A binder for this site on the transposase IS200-like domain-containing protein from Bacteroidota faces two kinds of chemistry at once. The target's helices present aromatic and aliphatic side chains interspersed with arginines, lysines and glutamate, so covering the nonpolar surface means approaching charges that are costly to strip of water. The binder here is an antibody Fv, numbered sequentially along each chain. All structures and binding outcomes come from prediction rather than experiment.

Target sequence: MPVRFQHDQQPNSIYFVTFTCYKWLPLFRETNAYDAVYKWFDSLYRNNIYVTGYVIMPNHVHALLYFPQMPKSLNTIIGNAKRFLAYQIIRRLEEKKPLTCWIHCMPV

Starting design: VH: EVQLVESGGGLVQPGGSLRLSCAASGYTFSYYTMNWVRQAPGKGLEWVGMIDPGDGKTRYNQKFKDRFTISVDKSKNTLYLQMNSLRAEDTAVYYCARDLSELNPGDLAYWGQGTLVTVSS VL: DIQMTQSPSSLSASVGDRVTITCRASKTIYDFLAWYQQKPGKAPKLLIYSADELQSGVPSRFSGSGSGTDFTLTISSLQPEDFATYYCQQPVFLPSTFGQGTKVEIK

The two are predicted to dock like this:
Amino acid sequence: MPVRFQHDQQPNSIYFVTFTCYKWLPLFRETNAYDAVYKWFDSLYRNNIYVTGYVIMPNHVHALLYFPQMPKSLNTIIGNAKRFLAYQIIRRLEEKKPLTCWIHCMPV
Amino acid sequence: EVQLVESGGGLVQPGGSLRLSCAASGYTFSYYTMNWVRQAPGKGLEWVGMIDPGDGKTRYNQKFKDRFTISVDKSKNTLYLQMNSLRAEDTAVYYCARDLSELNPGDLAYWGQGTLVTVSS
Amino acid sequence: DIQMTQSPSSLSASVGDRVTITCRASKTIYDFLAWYQQKPGKAPKLLIYSADELQSGVPSRFSGSGSGTDFTLTISSLQPEDFATYYCQQPVFLPSTFGQGTKVEIK
Repeated sequence: MPVRFQHDQQPNSIYFVTFTCYKWLPLFRETNAYDAVYKWFDSLYRNNIYVTGYVIMPNHVHALLYFPQMPKSLNTIIGNAKRFLAYQIIRRLEEKKPLTCWIHCMPV
Repeated sequence: EVQLVESGGGLVQPGGSLRLSCAASGYTFSYYTMNWVRQAPGKGLEWVGMIDPGDGKTRYNQKFKDRFTISVDKSKNTLYLQMNSLRAEDTAVYYCARDLSELNPGDLAYWGQGTLVTVSS
Repeated sequence: DIQMTQSPSSLSASVGDRVTITCRASKTIYDFLAWYQQKPGKAPKLLIYSADELQSGVPSRFSGSGSGTDFTLTISSLQPEDFATYYCQQPVFLPSTFGQGTKVEIK
């Protein structure tokens, strides 16, 4: 679940965002979807949004985003990112066998 | 302005081959997945396949995998559809289409006007 | 393959009517649902993406809703230029699939 923004949208702000995989499954590792996260970062740079720090873990992503000029809708930007990363993960999971996913899921 | 222009359609006999082209302009070609979608006369839309021009990876509707090949020439910003072993049921208007944005793959916001392929004796 | 079933297959309506078209996916597609409008002899036009996001340049009388398997396109007050065929599409599972279409005709 992403971290909620602290206040109303303001320019020159730094926001901490988190994208967590369903049930803490290590889906970034299982799908090798790290390049999709960097593609998202590239799209941010093209829109004058800068990633000042990040961690990509097997099961979640943390990022610090600097907004020198706030866009029309911050929620839309974050929503698009979530949908894009989910799309990449879903697509790559479809390319893998479902039994592989079961084998990599840790037992309770 | 994004522009997509298909060409290469026409009349072809069953068992024949045809290559369609889609000339793209107004955007960075390698950033966006390109799609082929077809529509038989009086029928609905059918996805043929797609290609990522950045790495050349293709995905096909399995219905067409053995007969149709999607490729690009990045130096010409051109998408191709090679169709072999054509059948009457392949008669359709063929559209090329581009994604809405880098982060909205598969949402087809930009379409050409289509090129008609007729497969008839 | 994911089957996309639209309802109804066709409808007749008058200018000013509220029109509702539904689309059902054979398994969850989350919010990965697009709606297209197509007029005879023309390429499809994207109306809605991500289930409820209005494409630029599309009139606000068009709206989308739903998630999971059940989705709706609504035209709040039908205009003469809205008589067309409408398609839903899921872009996330391969092969990408479209609904069979809904033809909206003038009454």

In the starting model, the third heavy-chain loop sets Leu103 and Pro105 against the target's aromatic residues and pairs Glu102 with target Arg46. Light-chain Tyr30, Phe32, Val92, Phe93 and Leu94 lie along the target helix from Arg83 to Glu94. Each step is compared with the incumbent, the best design so far.

## Step 1: Heavy-chain 103, light-chain 31

Benchmarked against the incumbent, a variant changing heavy-chain leucine 103 to valine and light-chain aspartate 31 to isoleucine ranks far lower for predicted binding. The leucine rests on target Trp40, Ser43 and Phe84, while the aspartate has no steady partner. The variant cannot be placed reliably. Valine may be too short for that patch, although either replacement could be responsible.

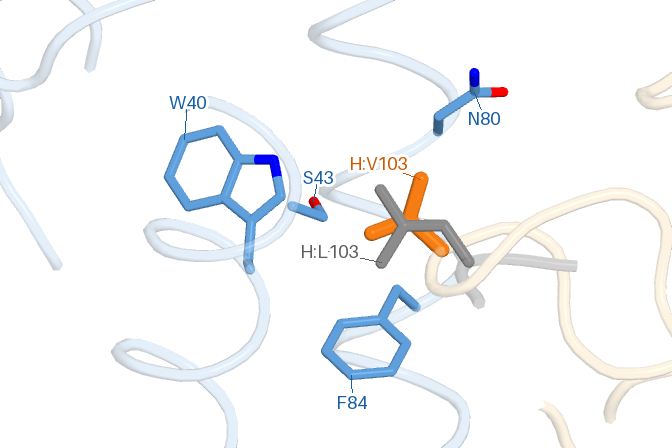
Heavy-chain leucine 103 to valine, with the old side chain gray, the new one orange, and target Trp40, Ser43 and Phe84 blue. In every panel, a dashed line is a polar contact in that particular model; only those that persist from model to model count as bonds in the text.

## Step 2: Heavy-chain 103

Changing heavy-chain leucine 103 to phenylalanine alone gives a far worse predicted binder. The leucine's fit against target Trp40, Ser43 and Phe84 gives way to no dependable arrangement. Since phenylalanine is also nonpolar, the likely difficulty is the size and shape of its rigid ring.

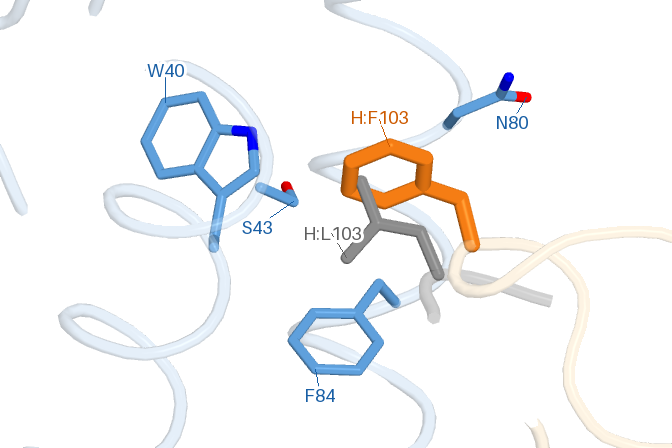
Heavy-chain leucine 103 to phenylalanine, beside target Trp40, Ser43 and Phe84.

## Step 3: Heavy-chain 103, light-chain 32

The replacements are heavy-chain leucine 103 to threonine and light-chain phenylalanine 32 to valine, and computed affinity falls sharply. Besides the leucine's contacts, this puts at risk the phenylalanine's packing against target Arg83, Ala86 and Tyr87. No convincing complex emerges, plausibly because both patches lose nonpolar cover.

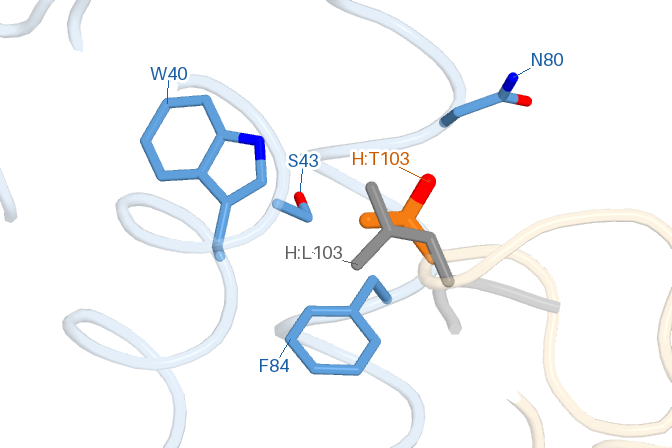
Heavy-chain leucine 103 to threonine, beside target Trp40, Ser43 and Phe84.

## Step 4: Heavy-chain 102, light-chain 31

Changing heavy-chain glutamate 102 to tyrosine and light-chain aspartate 31 to glutamate greatly decreases predicted affinity. The binding geometry becomes uncertain. Neutral tyrosine cannot keep the salt bridge to target Arg46, which seems a likelier cause than lengthening an aspartate with no steady contact.

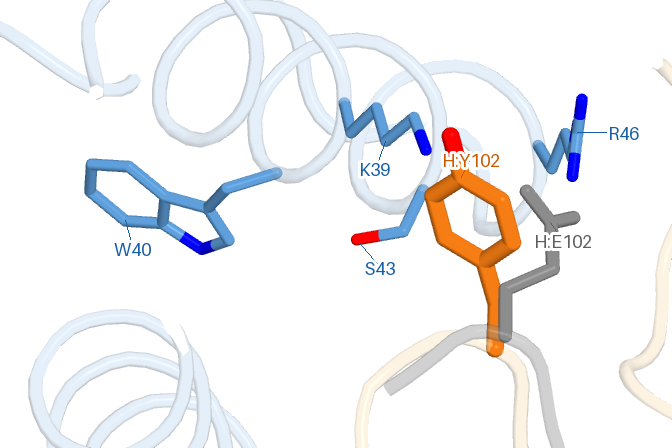
Heavy-chain glutamate 102 to tyrosine, near target Lys39, Ser43 and Arg46.

## Step 5: Heavy-chain 103 and 105

With heavy-chain leucine 103 changed to phenylalanine and proline 105 to leucine, the Fv is expected to bind far more loosely. The proline lies against target Phe84 and Tyr87, and neither new residue can be located with confidence. Phenylalanine is already damaging alone, so little can be inferred about the proline.

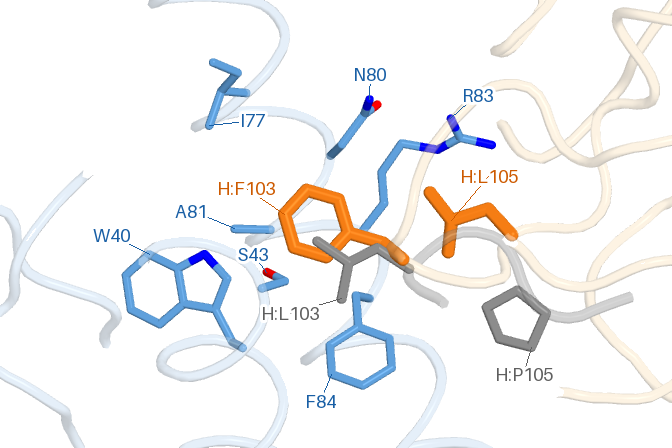
Heavy-chain leucine 103 to phenylalanine and proline 105 to leucine, with target Trp40, Ser43, Arg83 and Phe84.

## Step 6: Heavy-chain 104, light-chain 92

A variant carrying heavy-chain asparagine 104 to leucine and light-chain valine 92 to isoleucine roughly matches the incumbent in predicted binding. The asparagine only grazes target Asn80, whereas leucine meets Asn80, Arg83 and Phe84. Isoleucine keeps the valine's contacts with target Tyr87 and Ile90. Light-chain Glu53 gains a salt bridge to target Arg83, but heavy-chain Pro105 loses target Phe84. The changes may offset one another, and neither replacement is kept.

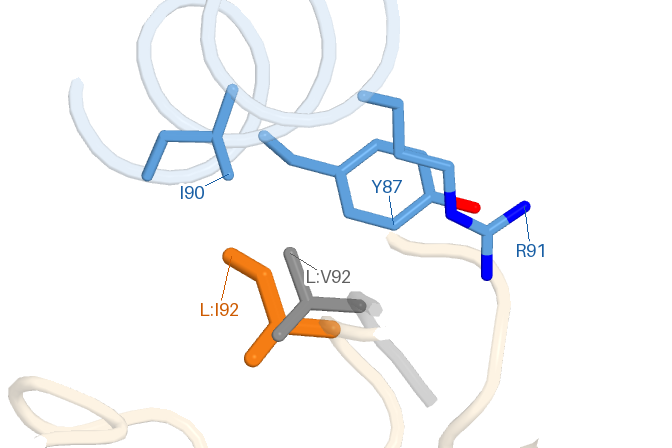
Light-chain valine 92 to isoleucine, beside target Tyr87, Ile90 and Arg91.

## Step 7: Heavy-chain 31 and 50

Against the incumbent, heavy-chain tyrosine 31 to glutamate with methionine 50 to aspartate ranks far lower for computed binding. The tyrosine leans on target Arg46, and the methionine brushes target Arg91. Although acids might seem natural partners for both, no reliable complex results. Lost packing or poorly placed charge could be the cause.

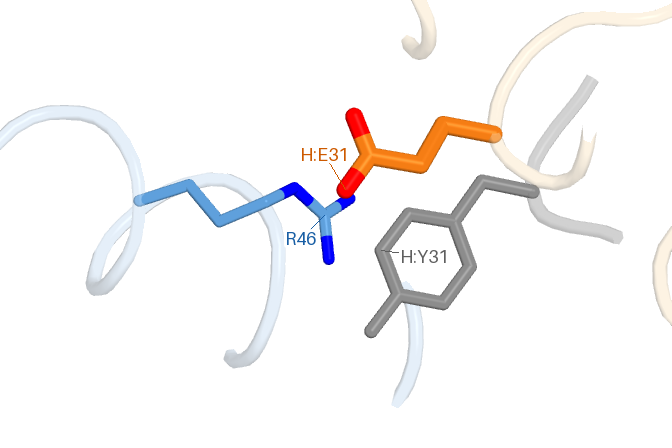
Heavy-chain tyrosine 31 to glutamate, beside target Arg46.

## Step 8: Heavy-chain 59 and 105

Changing heavy-chain arginine 59 to histidine and proline 105 to valine makes a worse predicted binder. The shorter, mostly neutral histidine is unlikely to preserve the arginine's salt bridge to target Glu95. Valine lacks the ring that may hold the loop against target Phe84 and Tyr87. The new contacts are unresolved, so both explanations remain tentative.

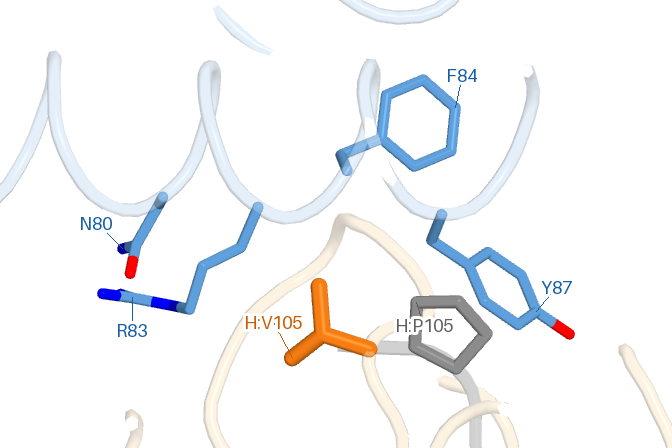
Heavy-chain proline 105 to valine, near target Arg83, Phe84 and Tyr87.

## Step 9: Heavy-chain 103 and 105

This step changes heavy-chain leucine 103 to phenylalanine and proline 105 to phenylalanine, and modelled affinity worsens greatly. The original pair shares target Phe84 as a partner, while the variant has no trustworthy placement. An additional ring apparently cannot compensate for phenylalanine at position 103, even facing an aromatic surface.

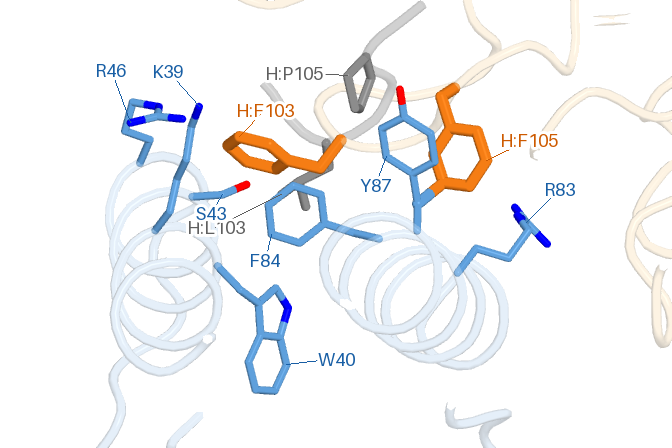
Heavy-chain leucine 103 and proline 105, each changed to phenylalanine, with target Trp40, Phe84 and Tyr87.

## Step 10: Light-chain 31 and 92

Converting light-chain aspartate 31 to glycine and valine 92 to glycine sharply decreases expected affinity. Glycine offers nothing to replace the valine's packing against target Tyr87 and Ile90, and it may loosen both loops. Either effect could explain why the model finds no settled complex.

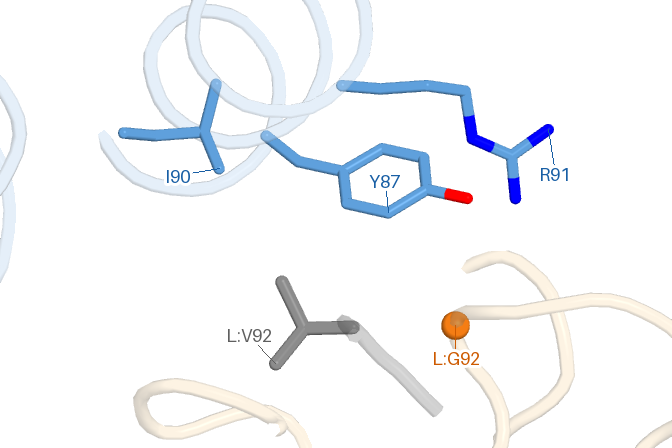
Light-chain valine 92 to glycine, beside target Tyr87, Ile90 and Arg91.

## Step 11: Light-chain 92

With light-chain valine 92 to isoleucine as the only replacement, the Fv is predicted to bind more tightly. Both residues touch target Tyr87 and Ile90, so the contacts alone do not explain the gain. Isoleucine keeps valine's branching and adds a carbon, perhaps filling the space better. This variant becomes the incumbent.

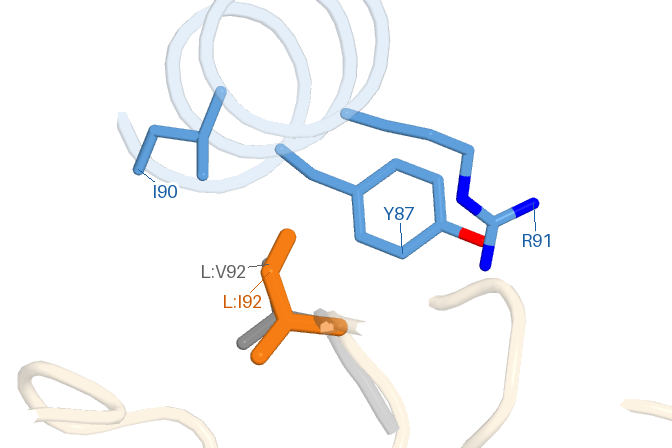
Light-chain valine 92 to isoleucine, with target Tyr87, Ile90 and Arg91.

## Step 12: Light-chain 32 and 50

A design carrying light-chain phenylalanine 32 to tyrosine and serine 50 to glutamine about equals the incumbent in computed binding. Tyrosine still lies against target Arg83 and Tyr87 and adds hydrogen bonding to the backbone there, but loses Ala86. Glutamine exchanges the serine's hydrogen bond to target Arg83 for packing. The trade appears even, and the incumbent stays.

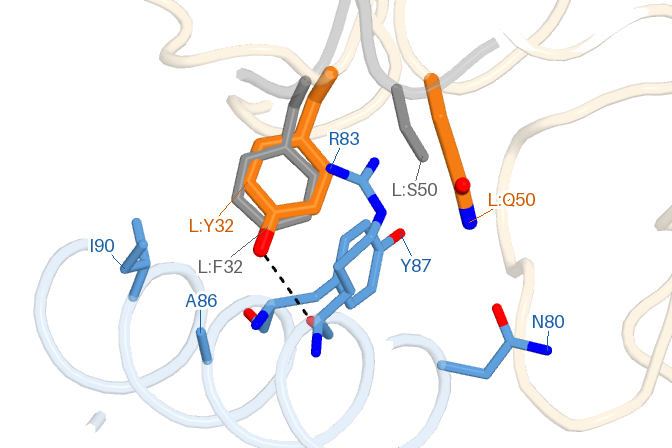
Light-chain phenylalanine 32 to tyrosine and serine 50 to glutamine, near target Arg83, Ala86 and Tyr87.

## Step 13: Heavy-chain 31, light-chain 50

Compared with the incumbent, heavy-chain tyrosine 31 to aspartate with light-chain serine 50 to proline ranks far lower for predicted binding. The pair removes the ring against target Arg46 and the hydroxyl available to target Arg83, leaving no credible docking. Either loss might matter, and proline may also distort its loop.

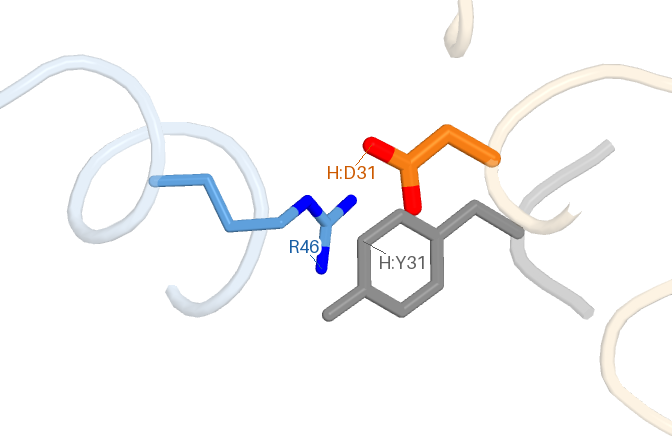
Heavy-chain tyrosine 31 to aspartate, beside target Arg46.

## Step 14: Heavy-chain 102, light-chain 94

Changing heavy-chain glutamate 102 to aspartate and light-chain leucine 94 to aspartate yields a better predicted binder. The shorter heavy-chain acid gives up packing against target Arg46 but retains the salt bridge, and it now touches and hydrogen-bonds to target Ser43. The light-chain aspartate turns a nonpolar contact with target Arg91 into a salt bridge. Both plausibly suit this basic surface, though their contributions cannot be separated. Both are carried forward.

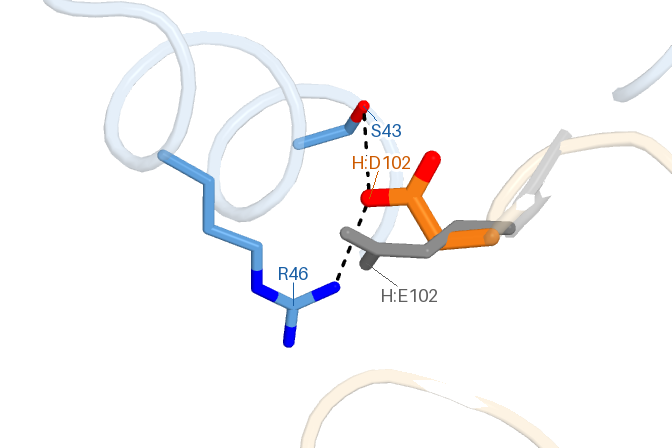
Heavy-chain glutamate 102 to aspartate, beside target Ser43 and Arg46.

## Step 15: Heavy-chain 105, light-chain 93

The replacements are heavy-chain proline 105 to glutamate and light-chain phenylalanine 93 to leucine, and predicted affinity is roughly maintained. Glutamate keeps target Tyr87, loses Phe84 and forms a salt bridge with Lys39. Where the phenylalanine spans target Ile90, Arg91 and Glu94, leucine reaches only Glu94. The new charge pair may balance the lost packing, and the incumbent stands.

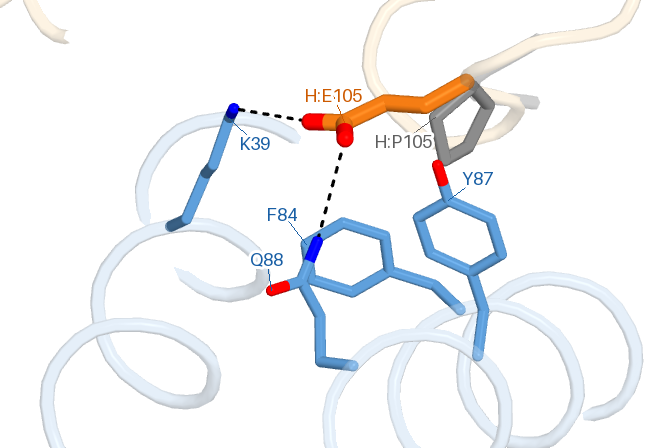
Heavy-chain proline 105 to glutamate, near target Lys39, Phe84 and Tyr87.

## Step 16: Heavy-chain 104, light-chain 91

Introducing heavy-chain asparagine 104 to leucine together with light-chain proline 91 to threonine increases computed affinity. Leucine settles against target Arg83 and Tyr87, where asparagine merely skims Arg83. Threonine, like proline, hardly reaches target Tyr87. Heavy-chain Asp102 gains a backbone hydrogen bond with target Arg46 but loses its packing against Ser43. Heavy-chain Pro105 loses target Phe84, and light-chain Lys27 approaches the like-charged target Lys97.

The leucine's extra surface is a tempting explanation, but it brings no evident benefit in step 6, so the gain may depend on threonine or the two aspartates already acquired. Both replacements join the incumbent.

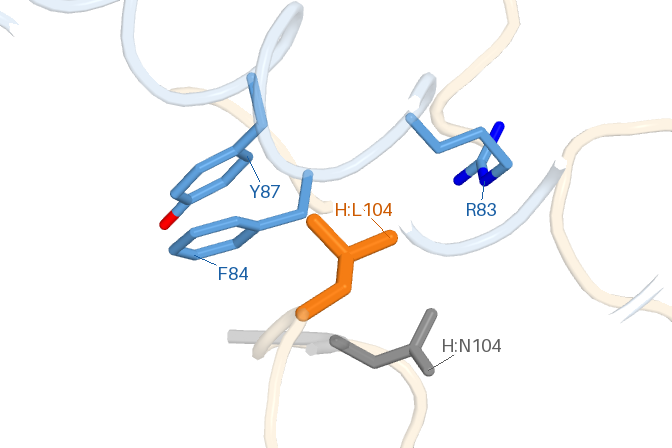
Heavy-chain asparagine 104 to leucine, beside target Arg83, Phe84 and Tyr87.

## Step 17: Light-chain 93

With light-chain phenylalanine 93 changed to methionine, the Fv is expected to bind about as before. The ring contacts target Ile90 and Glu94, while the flexible methionine contacts Arg91 and Glu94. One nonpolar contact seems to substitute for another, and the replacement is not retained.

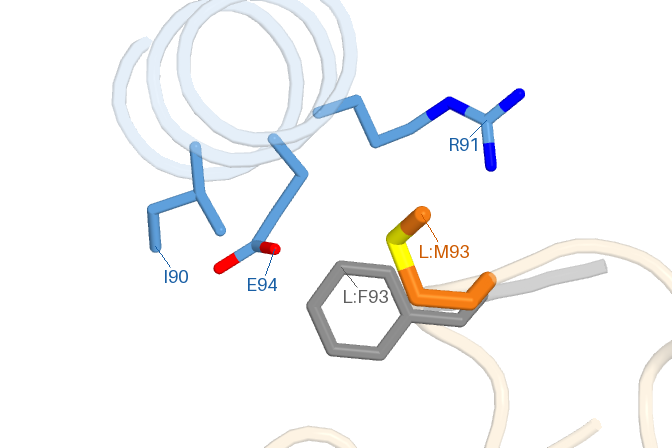
Light-chain phenylalanine 93 to methionine, beside target Ile90, Arg91 and Glu94.

## The resulting design

The best design is that of step 16. It combines heavy-chain Asp102 and Leu104 with light-chain Thr91, Ile92 and Asp94. Its predicted binding is far better than that of the starting design, and its interface is modelled with moderate confidence.

Final design: VH: EVQLVESGGGLVQPGGSLRLSCAASGYTFSYYTMNWVRQAPGKGLEWVGMIDPGDGKTRYNQKFKDRFTISVDKSKNTLYLQMNSLRAEDTAVYYCARDLSDLLPGDLAYWGQGTLVTVSS VL: DIQMTQSPSSLSASVGDRVTITCRASKTIYDFLAWYQQKPGKAPKLLIYSADELQSGVPSRFSGSGSGTDFTLTISSLQPEDFATYYCQQTIFDPSTFGQGTKVEIK

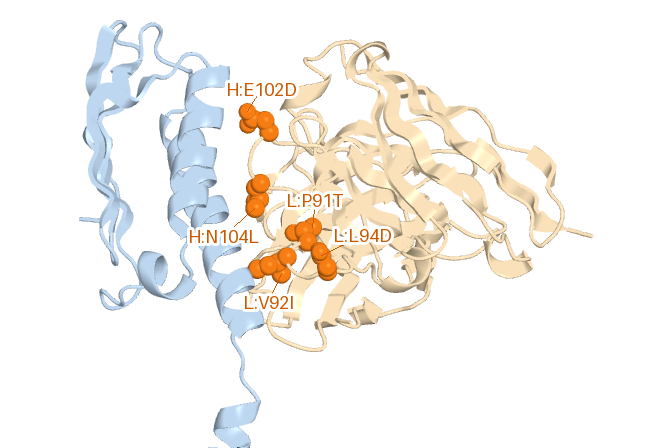
The whole final complex, with the target pale blue, the binder pale orange and side chains that differ from the start as orange spheres.

## What the target asks of a binder

The predictions favor closely fitted nonpolar side chains over the target's aromatic patch. Heavy-chain Leu103 covers target Trp40 and Phe84, and light-chain Ile92, preferred to valine in a direct comparison, covers target Tyr87 and Ile90. Heavy-chain Leu104 and an aromatic ring at light-chain 32 meet target Arg83 and Tyr87. Light-chain 93 is more permissive, accepting methionine, and heavy-chain 105 tolerates glutamate in one pairing.

Around this packing, the models favor short acids that reach the target's arginines: heavy-chain Asp102 for Arg46 and light-chain Asp94 for Arg91, supported as a pair. Light-chain Asp31 also pairs with target Arg83 in the final model. Negative charge is no general remedy, however, since both variants with an acid in place of heavy-chain Tyr31 fare far worse, albeit alongside other replacements.

The clearest thing to avoid is phenylalanine at heavy-chain 103. On the less direct evidence of paired replacements, the predictions also disfavor shrinking that leucine, removing the charge at heavy-chain 102, and putting glycine at light-chain 31 and 92 or proline at light-chain 50.